An exposed strand poses a particular chemical problem: its backbone needs precisely placed hydrogen-bond partners, while the side chains around it mix grease with charge. The site on this target, a TIR domain-containing protein from Bacteroidota, offered a nanobody such a strand, flanked by helices bearing leucines and glutamates.

Target sequence: MPYLYDVFISYKRGRINEQWLNEIFLPFFENYLDNELPHKPRIFLDTSGLTPGVDFSNELFRSLIYSKCMLSIWSPPYFRRSEWCVKEFLTMQYKQEIHKLGASTVPRTLIWPIVYRDIDPLPDLVKNINYLDYSDYNVVGEAFFKSEKSLKFQEKLQEDICSIVDIINNVPEMHPDFETPEGQANTLKELVTYFETRVGQAGDSIQKPISW

Starting nanobody: DVQLVESGGGLVQPGGSLRLSCAASGRTDSIGTMGWFRQAPGKAREFVVAINWNGYINDAVSLEGRFTISRDNAKNTVYLQINSLRPEDTAVYYCASSRIYYRGGPLRPSDFDYWGQGTLVTVSS

Here is the predicted structure of the unmutated complex.
């Protein structure tokens, strides 16, 4: 099975400035990624978690497994108040483990995490994860583009993009467990247990029981 | 840049049907999602429906299945089929495109990068 997307975007919608994401971060991110990839970058975002009563579904699971990596945009409610974001994050972390990535012997990961606004304290789930700090650049408007911060943001992103390009260019072939409906169904069952064993590490809002 | 041109608007009777088209040109290889919004007089722009280039659909809440989106990727065109037209469907209908492949719930105007000029649909009372 070929991958459908280069990057799955995961963020808590409504808790980061949508103008910043759409008018500042993504245009530069896509442009720098396009300069480094042999094809137009395919960037995906799922908004199902904003609809009341929508459950974690086979469609969301398939979208995550068909994505080469995740851009995980952290803000204080990302881990504490978004079961959807935590499920997205943990799904990619599980996928990372299935591919035997992120260990000391193979340090490459499938998650490219940035901090939009500081989280203090970081939950146990991510306290040992290296992240890229963009909290100094979360302003918007015409004045930003003329500012020294805009130049520093562009320089930082241009340097940081190399690591996500490395992830995308070196993503493993689709794991056999993901290639059949039976394998996907079995994987989704294992994923439920995976979520349950990590719920305490994400924070209090994730500790509430949910139906899978 | 992407340019979008809507067509197919006009005056229709209640209970009738209408098919709107939106043709994209320019940097069409950068399109991830195309969709439709509408704006009735004196109201805010409202999301109708969108489709990403892999076929996933973002539906507006409570359109009762009267609005169907389809696409022709070879022509870089999306269509909006509107059935069982009602006077409250009277609005300017806008086509929009985004570089992002969206799926899931409703989208906002801020989720889209490029916009057409709109096409007026009038449902007579």
């Amino acid at each position: 099975m070929p991958y459908l997307y280069d990057v799955f975007i995961s963020y808590k919608r409504g808790r980061i400035n949508e103008q910043w994401l759409n008018e500042i971060f993504l245009p530069f991110f896509e442009n720098y990624l396009d300069n480094e990839l042999p094809h137009k970058p395919r960037i995906f975002l799922d908004t199902s978690g904003l609809t009341p009563g929508v459950d974690f579904s086979n469609e969301l699971f398939r979208s995550l497994i068909y994505s080469k990596c995740m851009l995980s945009i952290w803000s204080p409610p990302y881990f504490r108040r978004s079961e959807w974001c935590v499920k997205e994050f943990l799904t990619m972390q599980y996928k990372q483990e299935i591919h035997k990535l992120g260990a000391s012997t193979v340090p490459r990961t499938l998650i490219w995490p940035i901090v939009y606004r500081d989280i203090d304290p970081l939950p146990d789930l991510v306290k040992n994860i290296n992240y890229l700090d963009y909290s100094d650049y979360n302003v918007v408007g015409e004045a930003f583009f003329k500012s020294e911060k805009s130049l520093k943001f562009q320089e930082k992103l241009q340097e940081d993009i190399c690591s996500i390009v490395d992830i995308i260019n070196n993503v493993p072939e689709m794991h056999p467990d993901f290639e059949t409906p039976e394998g996907q169904a079995n994987t989704l069952k294992e994923l439920v247990t995976y979520f349950e064993t990590r719920v305490g590490q994400a924070g209090d809002s994730i500790q509430k029981p949910i139906s899978w | 840049d992407v340019q979008l041109v809507e067509s197919g608007g006009g005056l229709v009777q209640p209970g009738g049907s209408l098919r709107l088209s939106c043709a994209a040109s320019g940097r069409t290889d950068s399109i991830g999602t195309m969709g439709w919004f509408r704006q009735a007089p004196g109201k805010a722009r409202e999301f109708v429906v969108a489709i990403n280039w892999n076929g996933y659909i973002n539906d507006a809440v409570s359109l009762e299945g009267r609005f169907t989106i389809s696409r022709d990727n070879a022509k870089n065109t999306v269509y909006l089929q509107i059935n069982s037209l009602r006077p409250e469907d009277t609005a300017v209908y806008y086509c929009a495109s985004s570089r992002i492949y969206y799926r899931g719930g409703p989208l906002r105007p801020s989720d889209f990068d490029y916009w057409g000029q709109g096409t007026l649909v009038t449902v007579s009372s």

All structures and outcomes here were computed, and none was tested experimentally. Numbering runs sequentially along each chain, with no antibody scheme. Each design was built on the best so far, the baseline, and compared with it.

## Design 1: N54W

The binder's Asn54, in CDR2, hydrogen-bonded to target Tyr5. What N54W did, basically, was boost predicted binding, and it entered the baseline. Trp54 lay against target Leu4, Tyr5 and Arg42 and bonded to the Leu4 backbone. The indole probably buried more surface while still offering a donor.

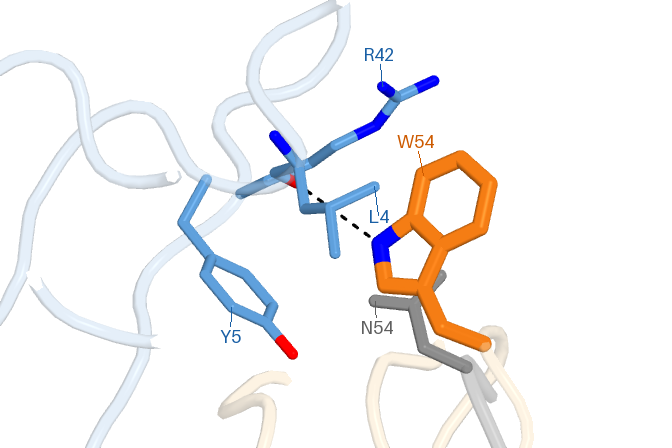
N54W beside target Leu4, Tyr5 and Arg42, with the old side chain gray, the new one orange and target residues blue. These views use one predicted model apiece and draw its polar contacts as dashes; the text counts only contacts that most of the models share.

## Design 2: W54N/S110E

These swaps removed that tryptophan and replaced CDR3's Ser110, which had a backbone hydrogen bond to target Asn22. The variant was strongly affinity-reducing in the prediction, with no reliable placement. Asn54 had supported docking before, so suspicion fell on the glutamate, though it was never tested alone.

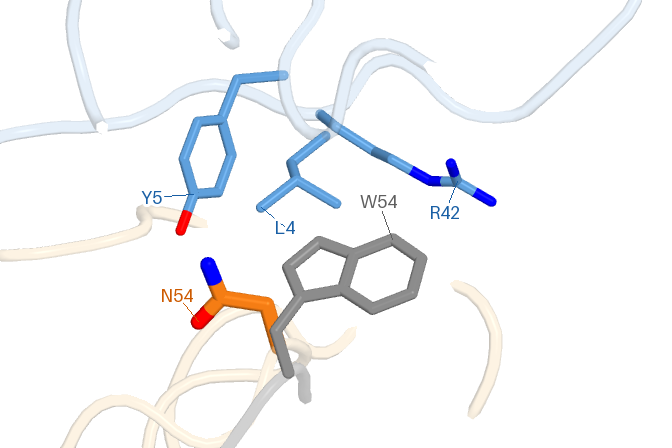
W54N laid onto the earlier pose, near target Leu4, Tyr5 and Arg42.

## Design 3: G105L/D111K

In CDR3, Gly105 bonded backbone to backbone with target Thr47, and Asp111 formed a salt bridge with target Arg13. The computed call on G105L/D111K: far worse. No dependable complex emerged, and either crowding by leucine or the charge reversal could have been responsible.

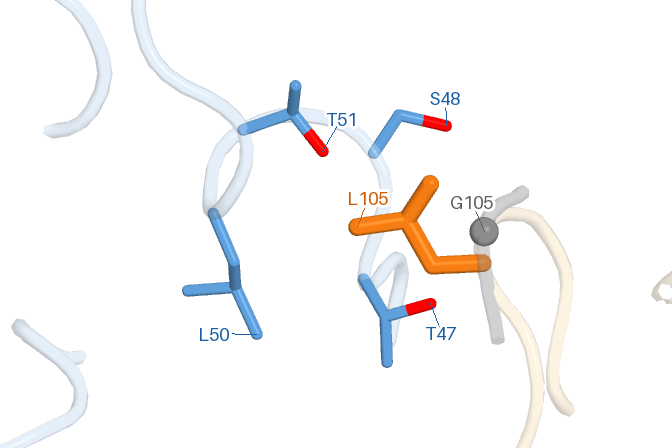
G105L beside target Thr47, Ser48, Leu50 and Thr51.

## Design 4: Y102E

CDR3's Tyr102 rested on target Leu45. With Y102E, affinity was expected to fall sharply. The binder found no convincing position, plausibly because a carboxylate makes a poor cover for a hydrophobic side chain.

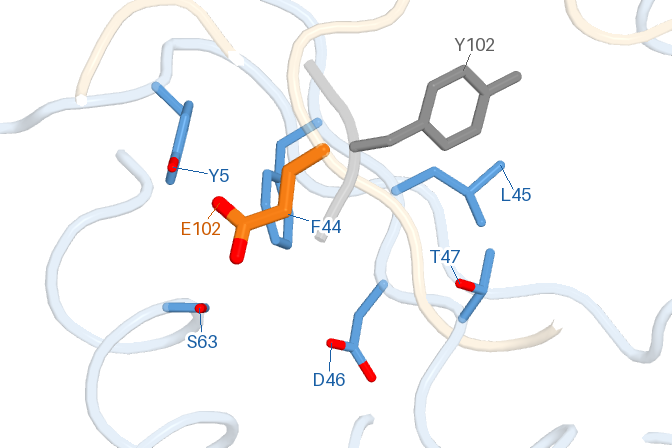
Y102E laid onto the earlier pose, near target Leu45, Asp46 and Thr47.

## Design 5: Y101P

CDR3's Tyr101 contacted target Tyr5, Arg42, Ile43 and Phe44, and its backbone paired with those of Ile43 and Leu45. What Y101P did was cut predicted binding severely, leaving the docking uncertain. Proline lacks both the aromatic ring and the amide hydrogen, so it probably spoiled packing and strand pairing together.

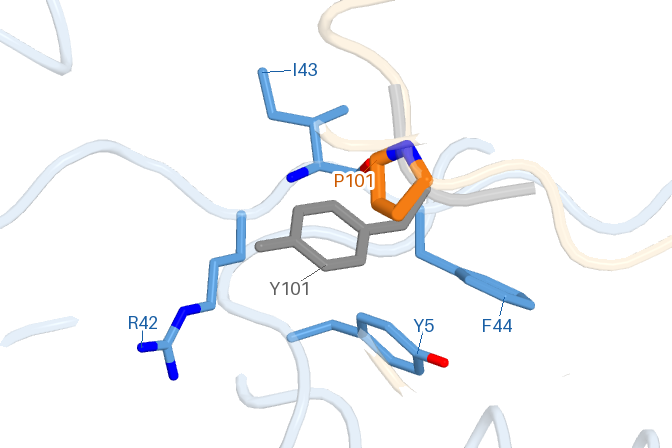
Y101P laid onto the earlier pose, near target Tyr5, Ile43 and Phe44.

## Design 6: R103G

CDR3's Arg103 leaned on target Phe44 and Glu59 while its backbone paired with Leu45 and Thr47. R103G was modelled as affinity-enhancing and was carried forward. Gly103 kept the Thr47 bonds, and the binder's Tyr56 now met target Phe44 and Glu59 and bonded to the Leu60 backbone. Removing arginine apparently let CDR2 settle in.

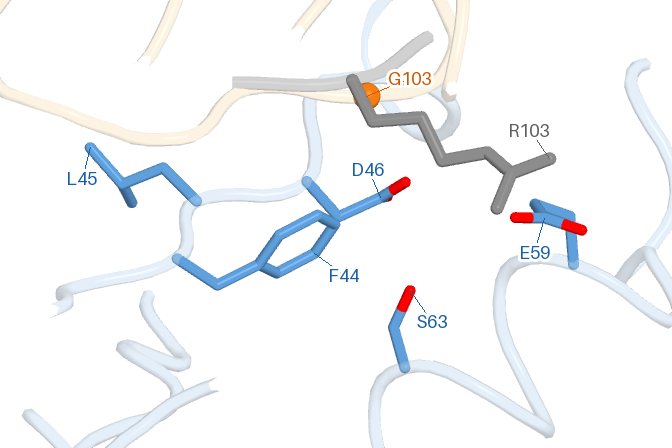
R103G beside target Phe44, Leu45 and Glu59.

## Design 7: S110T

The binder's Ser110 now only grazed target Asn22. The computed call on S110T: no real difference, so serine stayed. Thr110 made no lasting contact, and the salt bridge from binder Asp111 to target Arg13 disappeared, suggesting that this edge contributed little.

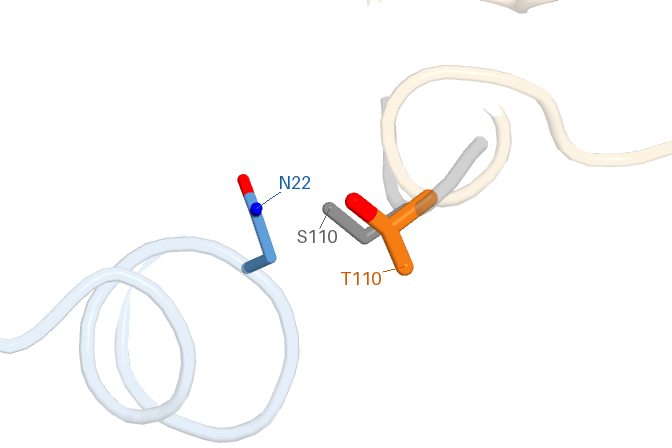
S110T beside target Asn22.

## Design 8: G103F

The binder's Gly103 held target Thr47 through its backbone. With G103F, affinity was expected to drop steeply, and no trustworthy complex formed. A rigid ring probably could not fit where the flexible arginine had once been accommodated.

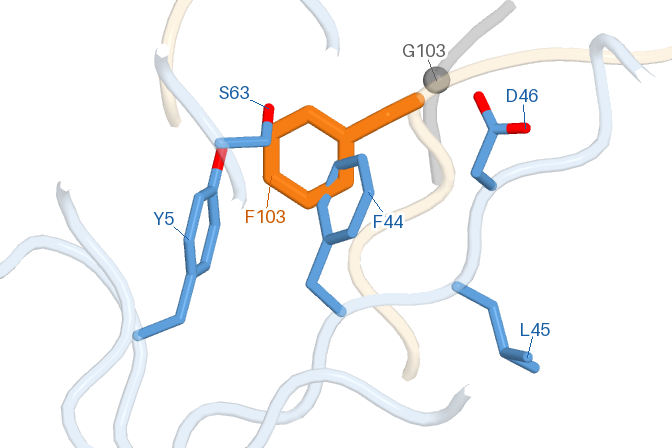
G103F laid onto the earlier pose, near target Phe44, Leu45 and Asp46.

## Design 9: I100F

CDR3's Ile100 sat against target Ile43 and Leu45. I100F basically left predicted binding as it was and was not kept. Phe100 also reached target Leu26 and Glu30, so there seemed to be room here, but little reward for hydrophobic bulk alone.

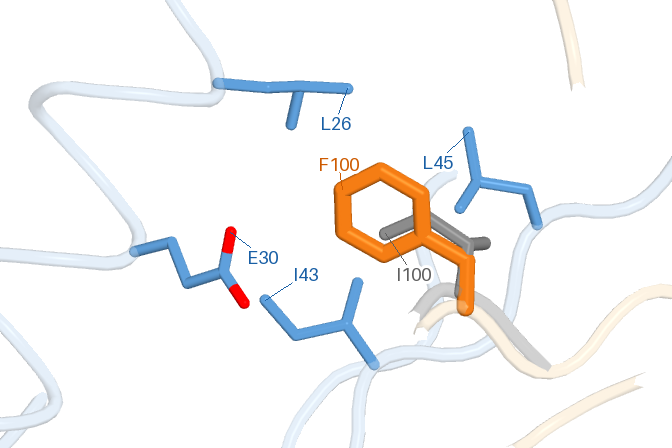
I100F among target Leu26, Glu30, Ile43 and Leu45.

## Design 10: G105F

The binder's Gly105 retained a backbone hydrogen bond to target Thr47. G105F was an affinity-reducing change in the model. Phe105 bonded to target Thr51 instead, and binder Tyr56 lost its hold on target Leu60. Adding a side chain likely shifted the loop and disturbed CDR2.

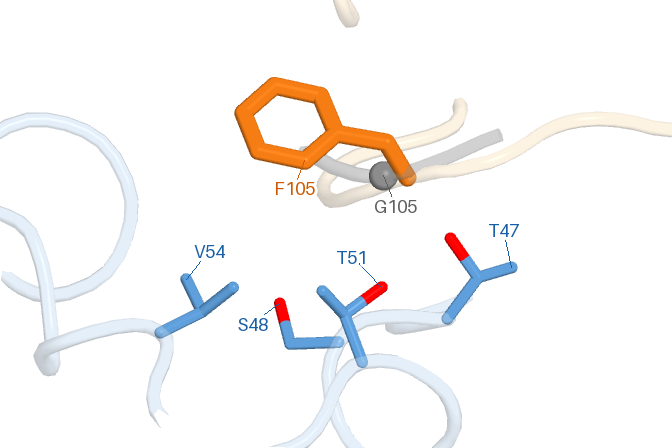
G105F beside target Thr47, Ser48 and Thr51.

## Design 11: R27K

CDR1's Arg27 lay near another positive charge, target Lys40. The predicted call on R27K: about the same, so the baseline stood. Lys27 had no persistent partner, and escaping that peripheral repulsion apparently mattered little.

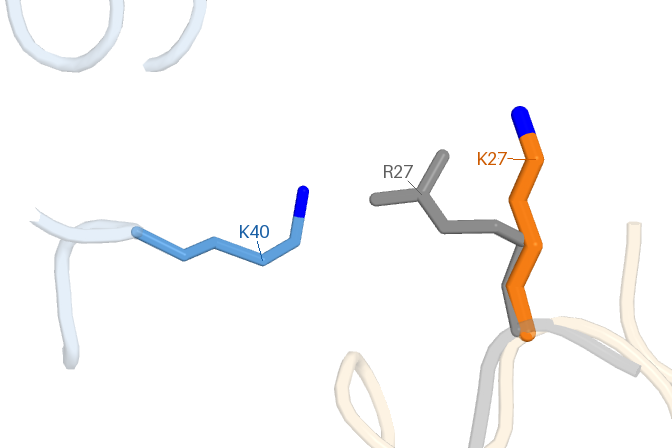
R27K near target Lys40.

## Design 12: R99H/I100R

In CDR3, Arg99 formed a salt bridge with target Glu30, while Ile100 touched target Ile43 and Leu45. With R99H/I100R, affinity was expected to increase, and both swaps joined the baseline. His99 hydrogen-bonded to Glu30, while Arg100 took over the salt bridge, lay along target Leu26 and Leu45, and bonded to Asn22. Arginine's aliphatic stem and charged tip seemed suited to this mixed surface, but the credit belonged to the pair.

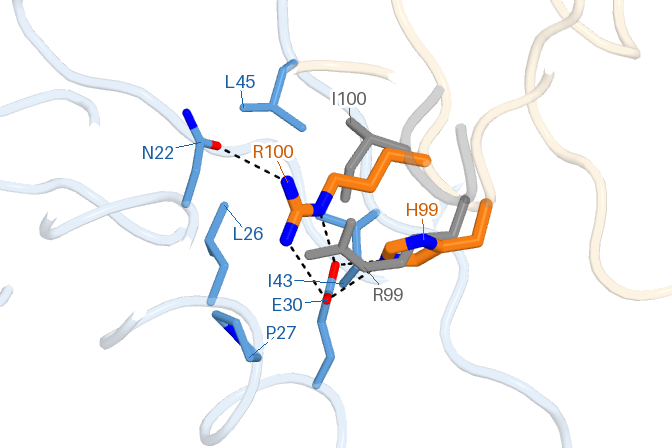
R99H/I100R among target Asn22, Leu26, Glu30 and Leu45.

## Design 13: N58L/H99F

CDR2's Asn58 hydrogen-bonded to target Thr47, as His99 of the binder did to target Glu30. What N58L/H99F did was greatly reduce predicted binding. Neither new residue engaged steadily, and binder Gly103 and Gly105 lost bonds to Thr47. Hydrophobic groups presumably could not satisfy these polar partners, though each swap's share was unresolved.

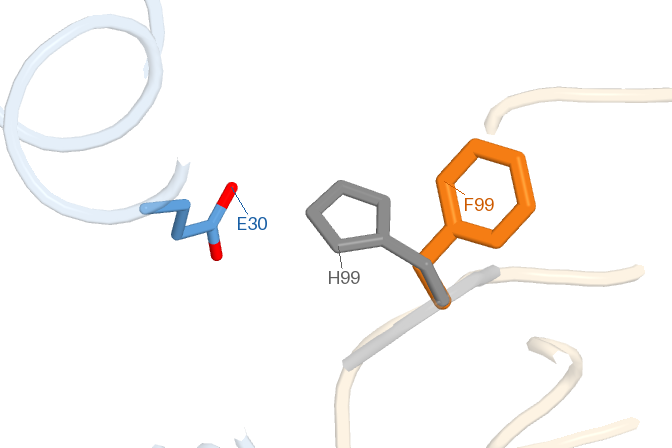
H99F near target Glu30.

## Design 14: Y56F/G103D

The binder's Tyr56 contacted target Phe44, Glu59 and the Leu60 backbone, and its Gly103 by now paired with both target Leu45 and Thr47. Y56F/G103D was computed to be affinity-reducing. Asp103 lost that pairing, settled against Phe44 and Glu59, and formed a salt bridge with target Arg62, while Phe56 moved to target Leu4 and Arg62. The new ion pair apparently could not repay the lost hydrogen bonds.

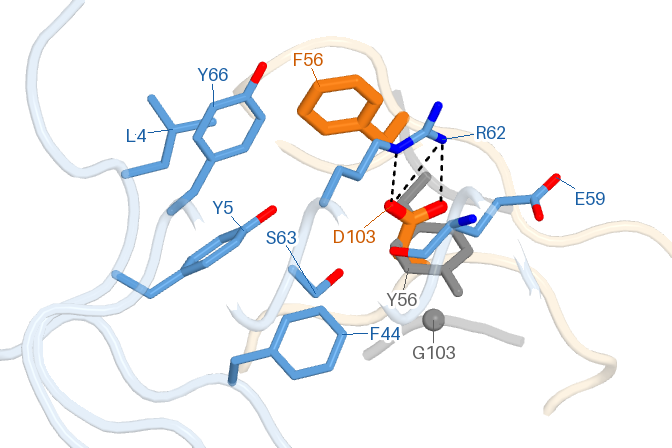
Y56F/G103D among target Leu4, Phe44, Glu59 and Arg62.

## Design 15: Y56V

This swap removed the binder's ring from target Phe44 and Glu59, along with its bond to Leu60. The modelled call on Y56V: essentially no difference, and tyrosine was retained. Val56 touched only Glu59, which suggested that R103G had helped through more than the tyrosine's particular contacts.

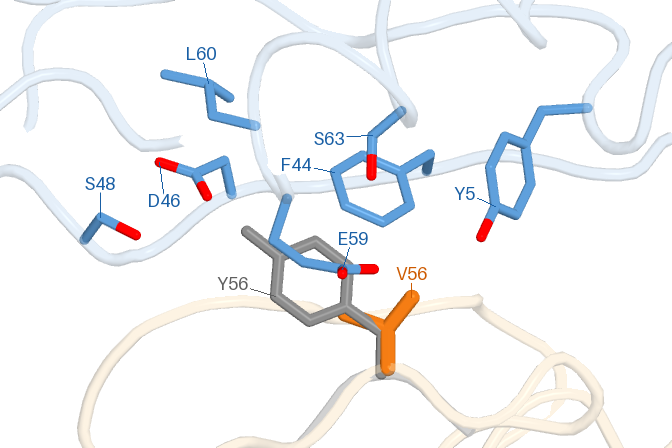
Y56V beside target Phe44, Glu59 and Leu60.

## Design 16: G105N

Here the binder's Gly105, with its backbone bond to target Thr47, received a polar side chain. With G105N, affinity was expected to decrease. Asn105 merely brushed target Thr47, Ser48 and Thr51, and binder Tyr56 and Asn58 lost their hydrogen bonds. As with phenylalanine, the loop probably missed glycine's small size or backbone freedom.

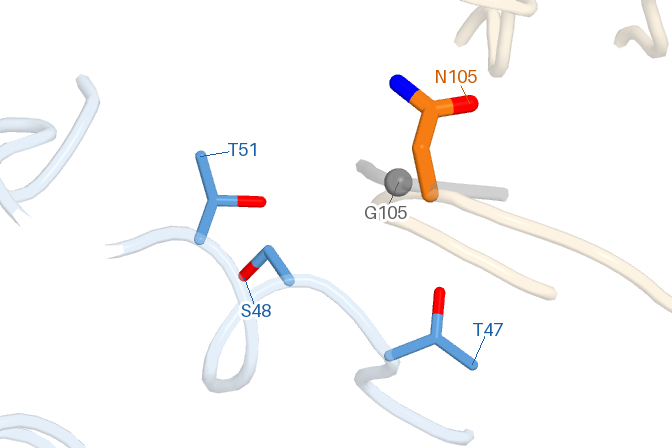
G105N beside target Thr47, Ser48 and Thr51.

## Design 17: Y56V/Y101I

The valine swap returned alongside a change at binder Tyr101, which spanned target Tyr5 and the strand from Arg42 to Leu45. What Y56V/Y101I did was weaken predicted binding drastically. Ile101 kept target Tyr5, Phe44 and the Leu45 bond but lost Arg42 and Ile43. Since Y56V alone had been neutral, the short, branched isoleucine was the likely cause.

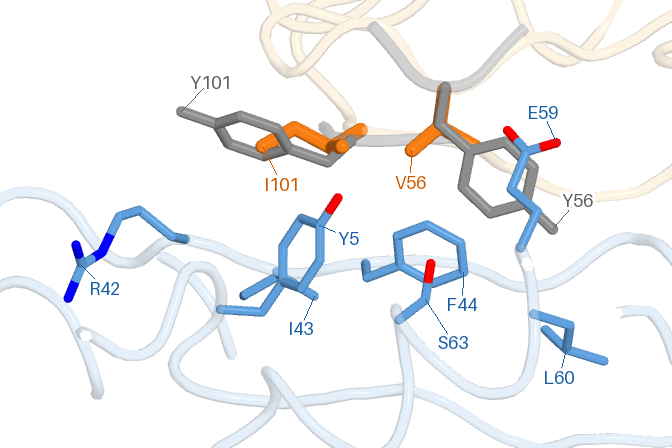
Y56V/Y101I among target Tyr5, Arg42, Ile43, Phe44 and Glu59.

## Design 18: N52W

CDR2's Asn52 hydrogen-bonded to target Tyr5. N52W was predicted to be a strongly affinity-reducing change. Trp52 pressed against target Tyr5 and Phe44, but binder Tyr56 lost target Phe44 and Leu60, and binder Asn58 lost target Thr47. The indole seemed to displace its neighbours.

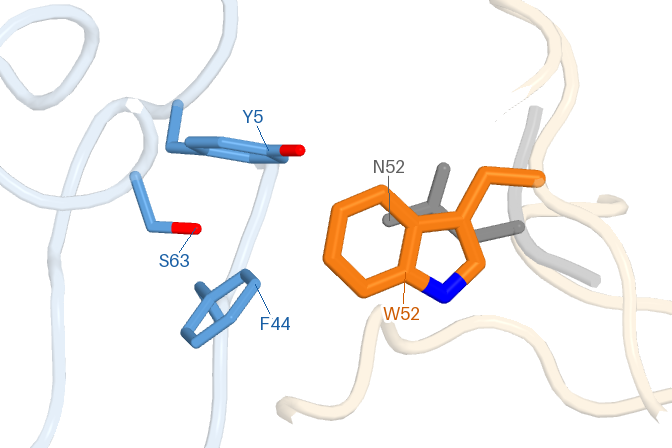
N52W beside target Tyr5, Phe44 and Ser63.

## What this target wants

The best was design 12, carrying N54W/R99H/I100R/R103G. It was predicted to bind far better than the starting nanobody, with a confidently modelled interface.

Final sequence: DVQLVESGGGLVQPGGSLRLSCAASGRTDSIGTMGWFRQAPGKAREFVVAINWWGYINDAVSLEGRFTISRDNAKNTVYLQINSLRPEDTAVYYCASSHRYYGGGPLRPSDFDYWGQGTLVTVSS

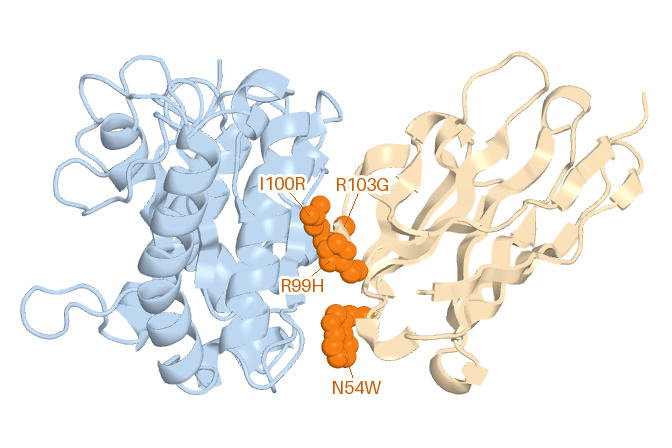
The final complex, with the target pale blue, the binder pale orange and side chains that differ from the start as orange spheres.

The predictions favored a CDR3 whose backbone paired with target Ile43, Leu45 and Thr47 through binder positions 101 and 103. Tyrosines at 101 and 102 covered the strand, and glycine did best at 103 and 105. Toward target Glu30, the preferred combination was the binder's His99 with Arg100, supplying a hydrogen bond, a positive charge and an aliphatic stem. In CDR2, they favored tryptophan at 54 and keeping the small polar asparagines at 52 and, less certainly, 58. Binder positions 27, 56 and 110 tolerated the single swaps tried.

The predictions disfavored proline or isoleucine at binder position 101, an acid at 102, a ring at 52 or 103, and every side chain tried at 105. New contacts generally seemed worth having only when the strand pairing and the polar bonds around it largely survived.